Researcher: The target is a Fur family peroxide stress response transcriptional regulator from Geovibrionaceae: MYNVEHILRSHGLRATAQRLLICGEILDAGHIDIDTLYTRLKKKIISLSLATVYKNIHSLMEAGIVSELNVEGKKTLYELNIHQHIHHICDNCGKIEDLHIETEDVREKIASLSGRNIIGCKITVYGKCSDCA

The starting binder is an antibody Fv: VH: EVQLVQSGAEVKKPGASVKVSCKASGYTFTSSYMHWVRQAPGQGLEWIGGIIPANGEAKYRRKFQGRVTMTADTSTSTVYMELSSLRSEDTAVYYCTREDEDYTDVTLDYWGQGTLVTVSS VL: DVQVTQSPSSLSASVGDRVTITCRSSQSLLDRDGTNDLSWYLHKPGKAPQLLIYGASNRASGVPDRFSGSGSGTDFTLTISSLQPEDFATYYCLQDFSLPYTFGQGTKVEIK

Backbone model:
Amino acid sequence: MYNVEHILRSHGLRATAQRLLICGEILDAGHIDIDTLYTRLKKKIISLSLATVYKNIHSLMEAGIVSELNVEGKKTLYELNIHQHIHHICDNCGKIEDLHIETEDVREKIASLSGRNIIGCKITVYGKCSDCA
Amino acid sequence: EVQLVQSGAEVKKPGASVKVSCKASGYTFTSSYMHWVRQAPGQGLEWIGGIIPANGEAKYRRKFQGRVTMTADTSTSTVYMELSSLRSEDTAVYYCTREDEDYTDVTLDYWGQGTLVTVSS
Amino acid sequence: DVQVTQSPSSLSASVGDRVTITCRSSQSLLDRDGTNDLSWYLHKPGKAPQLLIYGASNRASGVPDRFSGSGSGTDFTLTISSLQPEDFATYYCLQDFSLPYTFGQGTKVEIK
């Protein structure tokens, strides 16, 4: 069970209603582009501006709560950084799926081999999804 | 103009429940938290809880957990606070107040007129 | 939970006096956006509380210039530069960084 309010507070952000709603929509979608996110939020908040959504997304990204997922040829998607996972991208239809595989061992190996302080890692893998296989 | 208009005073016996309403106007009802704060006689202000009208999610101060329920009706722009198992120490003036987020350091900027709840045996 | 403590609990003053009230938080209220999540309220019997200061130092709309707020992190101050007859009231600080929101105990400003 995810407690978005606790996540926001532990990362130094006020848990405002707009941030809770934004994070909730991102969590429900898994991965969502800004236009779709705005459309969903505007159904709940008629006066909401796109500028406000971007401002909150940037604050959430700076705090490390939200990440961008950039796939060539697709709109930028946003996701919550809740658990380490691997993105599987279908090389046929472009479907993006989460593989819930721990990546801490990969981060540790990269840190050891590089001699650098590696604070995180994002792994994307490619291959046909189950629908295209 | 932002207005928060609360229901009238209530007199209750211990063990009963009370439901106070707060009707909002002059802003987008679903864009912000609505909070409830009370003041018992001779005491300071005490936050009870808050609700996000857009999705109905509420958070309560621990001491009220299990006795308080907050709900929102977006069709009437009204928030309700129900407090059950009333005790004499629940005698207080209950305020609704909003947290505005459009530019967004501002909290608890508009308040309802208050609702006196008296719990007496 | 974040606690805030006001000082003094009460004071007596005359019209024209400079009044200073302090609020101390059990943890820093400086958020990642650079805002100190503390506000100040005025409360008179029979009336709703009135927002005076938000974000530690910003006057709310319609609040006279004699009210000012300062401080950062854990230590905050409300100053009334020249007390007026309508300023005799109880003042509260509020931490609004995280739920549950918590008020200070209040400072009653009384006429001397």

How does it sit on the target?

Modeller: Every structure and outcome here is computed, and none has been checked by experiment. H: and L: mark the binder's heavy and light chains, each numbered sequentially, and unprefixed residues are the target's.

H:Y33, H:I52, H:A54 and H:N55 cover a hydrophobic helical patch formed by A17, L20 and L21, while H:E101 hydrogen-bonds to the backbone at the start of that helix. L:R32, L:D96 and L:F97 hold the preceding loop around G12 and R14. Salt bridges join H:K59 to E5, H:E99 to R14 and L:D33 to R19.

Researcher: The first round is H:E101Y, in CDR-H3. The glutamate lies against T16, A17 and Q18, bonding to the backbone of the latter two. Is predicted binding stronger or weaker?

Modeller: Weaker, so the starting design remains the incumbent, the best so far. The variant has no reliable pose. A carboxylate suits the exposed backbone NH groups at a helix's start, and tyrosine probably cannot fill that role.

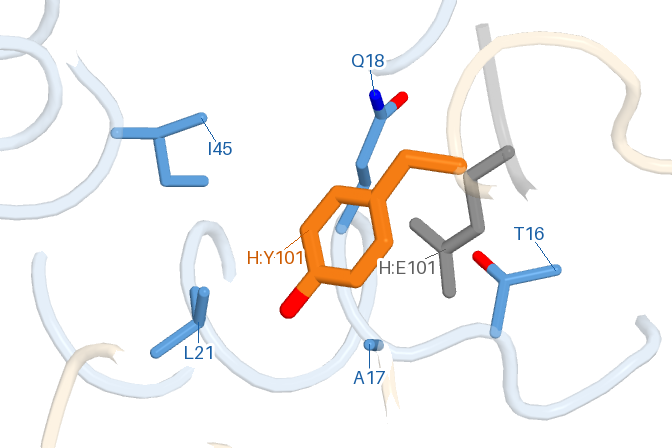
H:E101Y beside T16, A17 and Q18, with the old side chain gray, the new one orange and target residues blue. The close-ups each come from a single predicted structure, whose polar contacts are dashed; only those that persist from model to model count as bonds in the text.

Researcher: H:I52W replaces the CDR-H2 isoleucine resting on A17, L20 and L21. Is this variant expected to bind worse?

Modeller: Yes, far worse, and its placement is uncertain. The isoleucine seems to fit this patch closely, and a bulky indole may be the wrong shape.

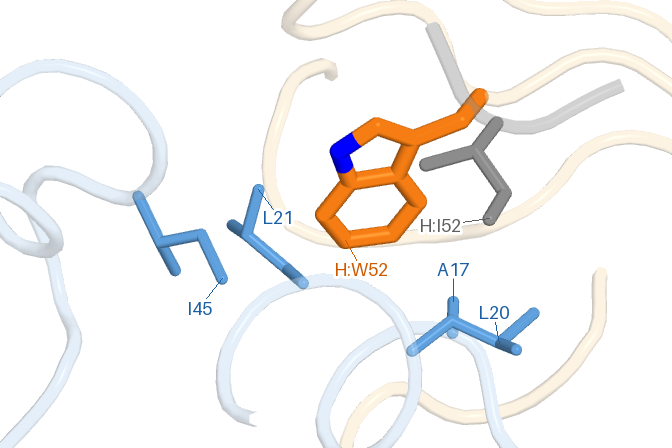
H:I52W with A17, L20 and L21.

Researcher: H:I52M puts methionine at the same spot. Does it gain or lose predicted affinity against the incumbent?

Modeller: It loses a great deal, again without a dependable pose. Methionine is hydrophobic and close to isoleucine in size, which suggests that the precise shape matters here.

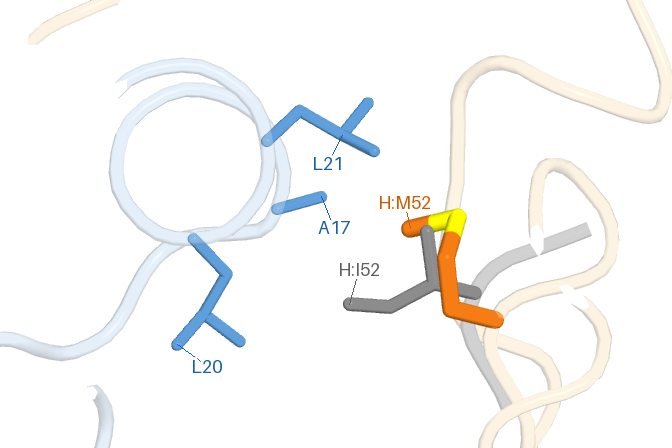
H:I52M with A17, L20 and L21.

Researcher: H:E99I swaps the CDR-H3 glutamate that forms a salt bridge with R14. Is modelled binding diminished?

Modeller: No, it is enhanced, and this variant becomes the incumbent. The isoleucine only grazes R14, but H:E101 adds a backbone hydrogen bond with Q18 and L:F97 meets R9. With L:D96 and L:D37 also near R14, the glutamate's charge may have been surplus and costly to bury.

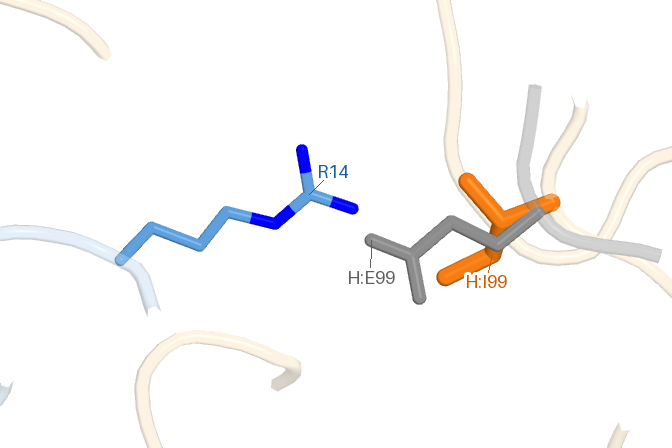
H:E99I beside R14.

Researcher: In CDR-L1, L:R32 hydrogen-bonds to the backbone of H11, pairs backbone to backbone with G12, and leans on L13 and A63. Is computed binding stronger or weaker with L:R32L?

Modeller: Much weaker, with no trustworthy pose. Leucine lacks arginine's reach and side-chain hydrogen-bond donors, so the hold on the H11 backbone is probably lost.

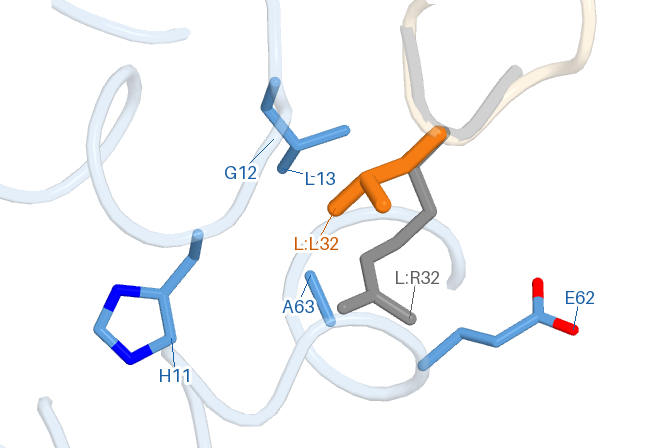
L:R32L laid onto the earlier design's pose, near H11, G12, L13 and A63.

Researcher: Take H:I52F/H:A54E/L:L99Y. In the incumbent, H:I52 covers A17, L20 and L21, H:A54 touches K44 and I45, and L:L99 contacts E5 through packing and a backbone hydrogen bond. Is the variant predicted to bind worse?

Modeller: Yes, far worse, and it cannot be placed with confidence. No single swap can take the blame, although the result agrees with the earlier sensitivity of H:I52.

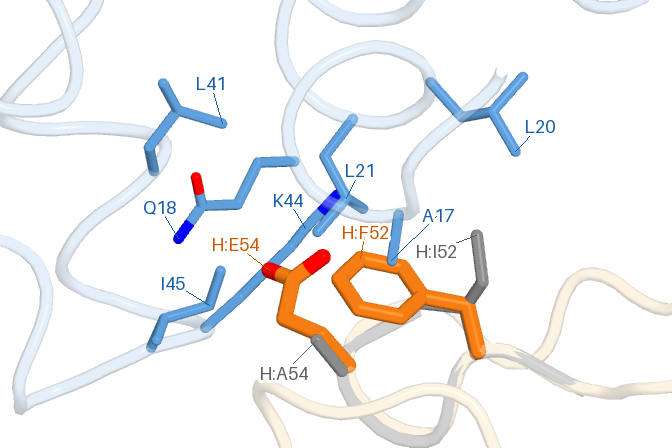
H:I52F/H:A54E laid onto the earlier design's pose, near A17, L20, L21, K44 and I45.

Researcher: H:T30Y/H:I52T/L:R32L changes a CDR-H1 threonine now just brushing K44 and I45, the isoleucine on the hydrophobic patch, and the arginine at H11 and G12. Does it gain or lose modelled affinity?

Modeller: It loses heavily, and no clear pose emerges. L:R32L is already damaging alone, and threonine at H:52 offers less nonpolar surface, so either could contribute. The effect of H:T30Y cannot be separated out.

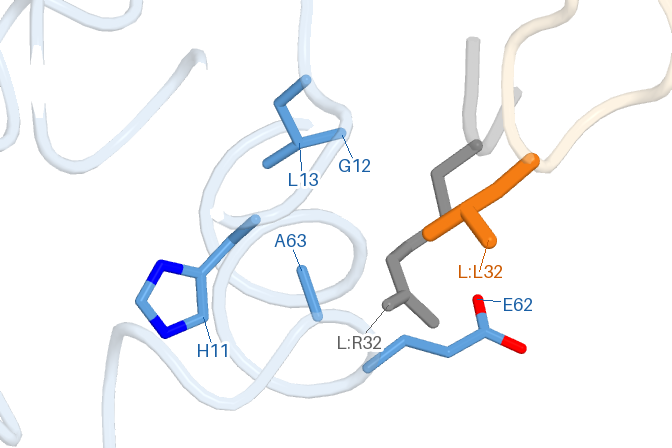
L:R32L from the combined variant, laid onto the earlier design's pose near H11, G12, L13 and A63.

Researcher: H:N55V replaces a CDR-H2 asparagine lying against L21. Is predicted binding diminished?

Modeller: Yes, it is. Valine keeps L21 and reaches K44, but H:Y33 comes away from L20 and L:R32 from L13. The branched side chain may shift how the binder sits, costing more elsewhere than it adds locally.

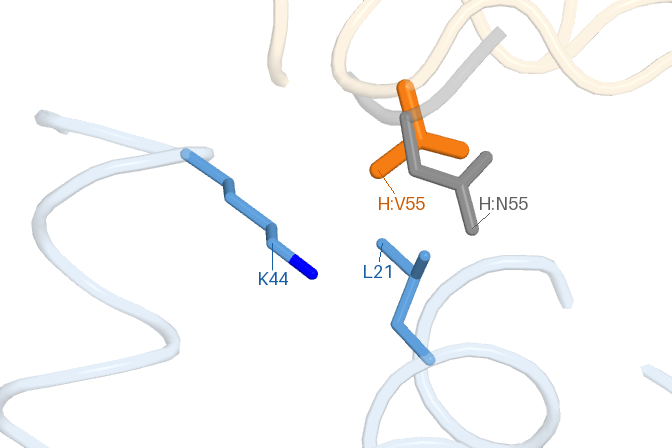
H:N55V beside L21 and K44.

Researcher: Now H:A54E comes alone, at the CDR-H2 alanine touching K44 and I45. Is binding expected to be stronger or weaker?

Modeller: Far weaker, with no reliable pose. A glutamate near K44 might look like a ready salt bridge, but this spot probably has little room, and the hydrophobic L21 and I45 would be poor neighbours for a charge.

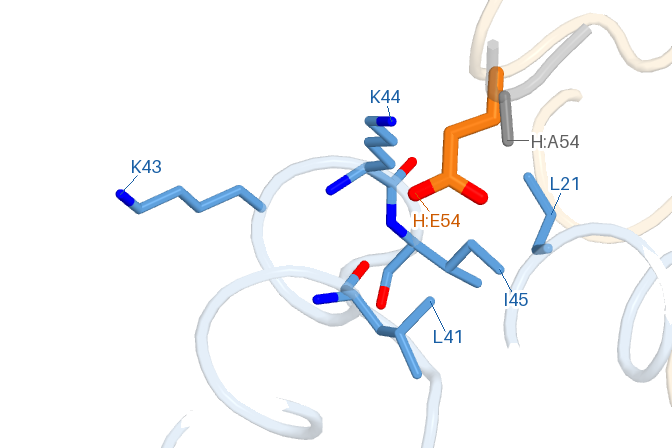
H:A54E laid onto the earlier design's pose, near L21, K44 and I45.

Researcher: L:F97Y adds a hydroxyl to the CDR-L3 ring lying over R9, G12 and R14. Is this variant predicted to bind worse?

Modeller: Yes, worse. Tyrosine retains R9 and G12 but loses R14. Accommodating the hydroxyl may move the ring off its preferred seat.

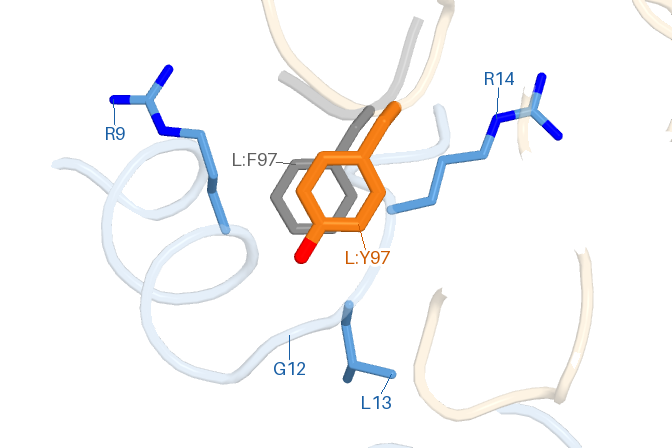
L:F97Y with R9, G12, L13 and R14.

Researcher: Also in CDR-L3, L:L99F replaces the leucine that rests on E5 and makes a backbone hydrogen bond to it. Does it gain or lose computed affinity?

Modeller: It gains, and L:L99F joins H:E99I in the incumbent. Phenylalanine still lies against E5, without that hydrogen bond, while L:R32 adds packing with G12 and a hydrogen bond to the backbone of E62. The larger ring may seat the light chain more favorably.

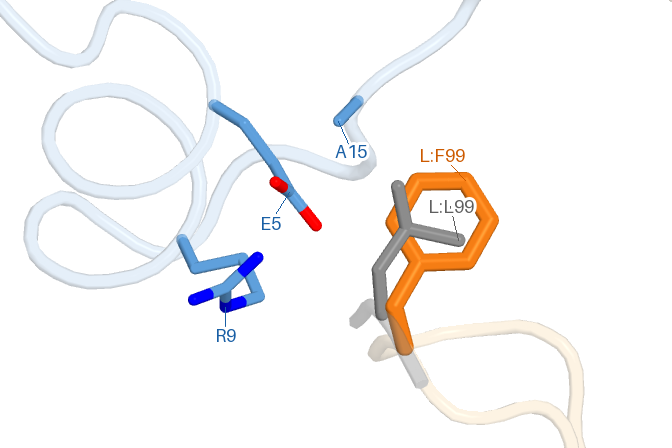
L:L99F near E5, R9 and A15.

Researcher: In H:S32A/H:Y103S/L:D37N, neither heavy-chain residue has a steady target contact beforehand, and L:D37 sits against R14. Is modelled binding diminished?

Modeller: No, it is enhanced, and all three swaps carry forward. H:A32 and H:S103 make no lasting contact either, and L:N37 only skims R14. Elsewhere, H:E101 gains a hydrogen bond to T16 and L:F97 gains packing with L13 and R14, while H:E101 loses its packing with A17 and H:D102 loses a hydrogen bond to S47. The benefit looks indirect, perhaps from the loops resettling, and cannot be assigned to one swap.

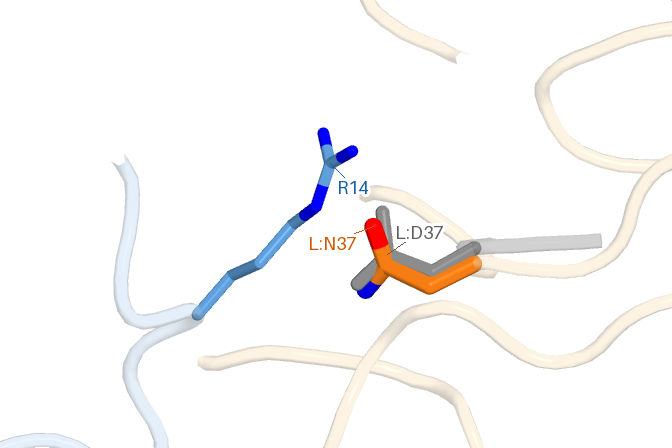
L:D37N beside R14.

Researcher: Consider H:E101Y/H:S103I/L:F97L. The glutamate bonds to T16 and the backbone of A17 and Q18, the serine has no steady partner, and the phenylalanine covers G12, L13 and R14. Is predicted binding stronger or weaker?

Modeller: Much weaker, and the pose is unresolved. H:E101Y is unfavorable alone in the starting design, and removing the ring at L:97 may compound that, though this round cannot divide the blame.

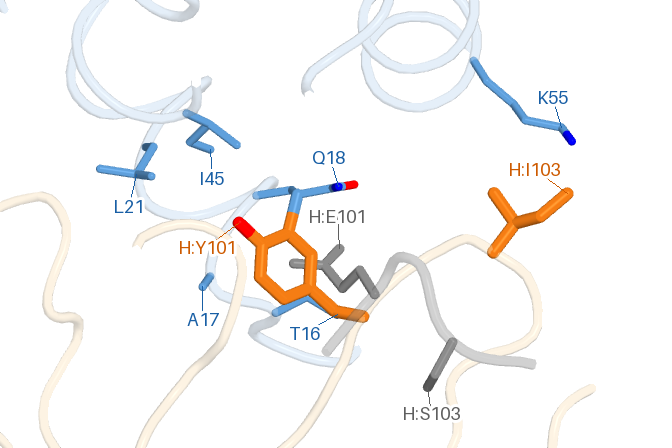
H:E101Y/H:S103I with T16, A17, Q18 and K55.

Researcher: L:D33N/L:F97Y/L:S98G changes the aspartate paired with R19, that same phenylalanine, and the serine against R9. Is the variant expected to bind worse?

Modeller: Yes, worse. L:Y97 lies on G12 and R14 and hydrogen-bonds to the G12 backbone, and H:E101 regains its packing with A17. However, L:N33 only brushes L13 and R19, and L:G98 scarcely reaches R9. The lost salt bridge is a plausible cost, but L:F97Y also hurts alone in an earlier round.

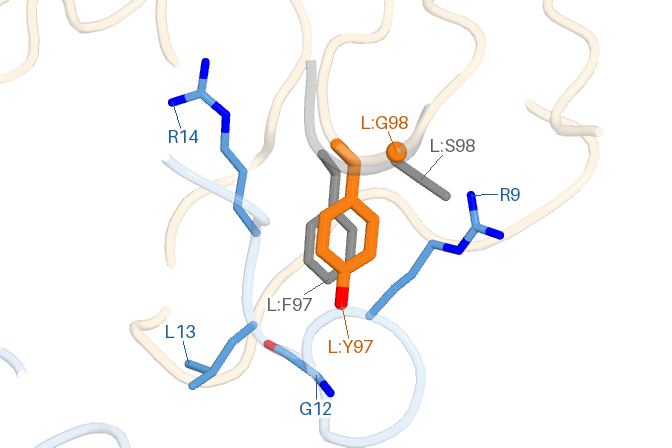
L:F97Y/L:S98G with R9, G12, L13 and R14.

Researcher: H:I52L/H:N55S/H:V106D alters the isoleucine on A17, L20 and L21, the asparagine on L21, and a CDR-H3 valine whose backbone bonds to R14. Does it gain or lose predicted affinity?

Modeller: It loses by a wide margin. H:L52 keeps A17 and L21 but misses L20, H:S55 hardly meets L21, and H:D106 has no stable contact. H:A54 also leaves K44, and H:E101 loses its hydrogen bonds to T16 and Q18. New hydrogen bonds from H:T28 to S47 and the H:D100 backbone to R14, plus packing of H:E101 against R14, do not compensate. Together the swaps appear to unseat the heavy chain from the helix.

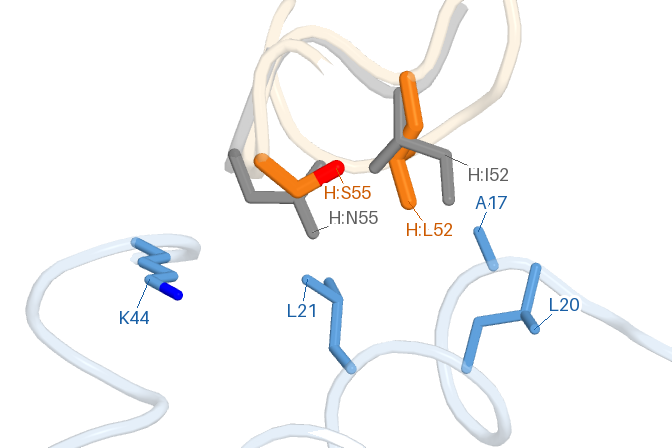
H:I52L/H:N55S with A17, L20, L21 and K44.

Researcher: Which design is best overall?

Modeller: The one carrying H:S32A/H:E99I/H:Y103S/L:D37N/L:L99F. It is predicted to bind far better than the start, with moderate confidence in its interface. Its sequence is: VH: EVQLVQSGAEVKKPGASVKVSCKASGYTFTSAYMHWVRQAPGQGLEWIGGIIPANGEAKYRRKFQGRVTMTADTSTSTVYMELSSLRSEDTAVYYCTRIDEDSTDVTLDYWGQGTLVTVSS VL: DVQVTQSPSSLSASVGDRVTITCRSSQSLLDRDGTNNLSWYLHKPGKAPQLLIYGASNRASGVPDRFSGSGSGTDFTLTISSLQPEDFATYYCLQDFSFPYTFGQGTKVEIK

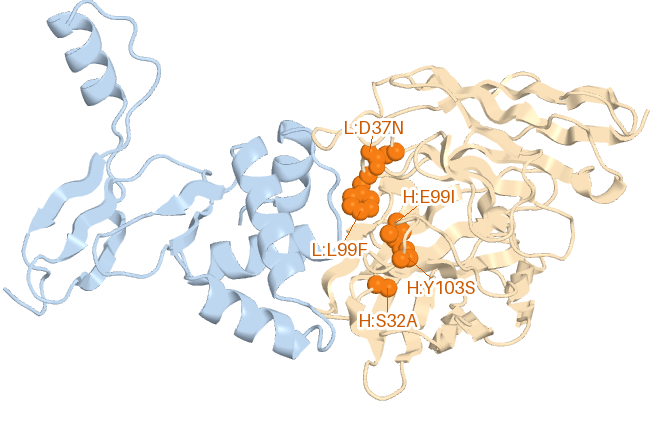
The whole final complex, with the target pale blue, the binder pale orange and side chains that differ from the start as orange spheres.

Researcher: What does this target want from a binder?

Modeller: The predictions favor a close fit over A17, L20 and L21, with isoleucine at H:52, a small alanine at H:54 and asparagine at H:55. They also favor side chains that hydrogen-bond to exposed target backbone: glutamate at H:101 for A17 and Q18, and arginine at L:32 for H11. Phenylalanine is preferred at L:97, over the G12 to R14 loop, and at L:99, against E5.

R14 appears to need little acidic company. The best design pairs it with L:D96 and has isoleucine at H:99. Asparagine at L:37 and keeping L:D33 opposite R19 are supported only by combined swaps.

The predictions argue against reshaping H:I52, even with another hydrophobic residue, placing glutamate at H:54, adding a hydroxyl at L:97, or trading the backbone-binding charges of H:E101 and L:R32 for aromatic or aliphatic side chains.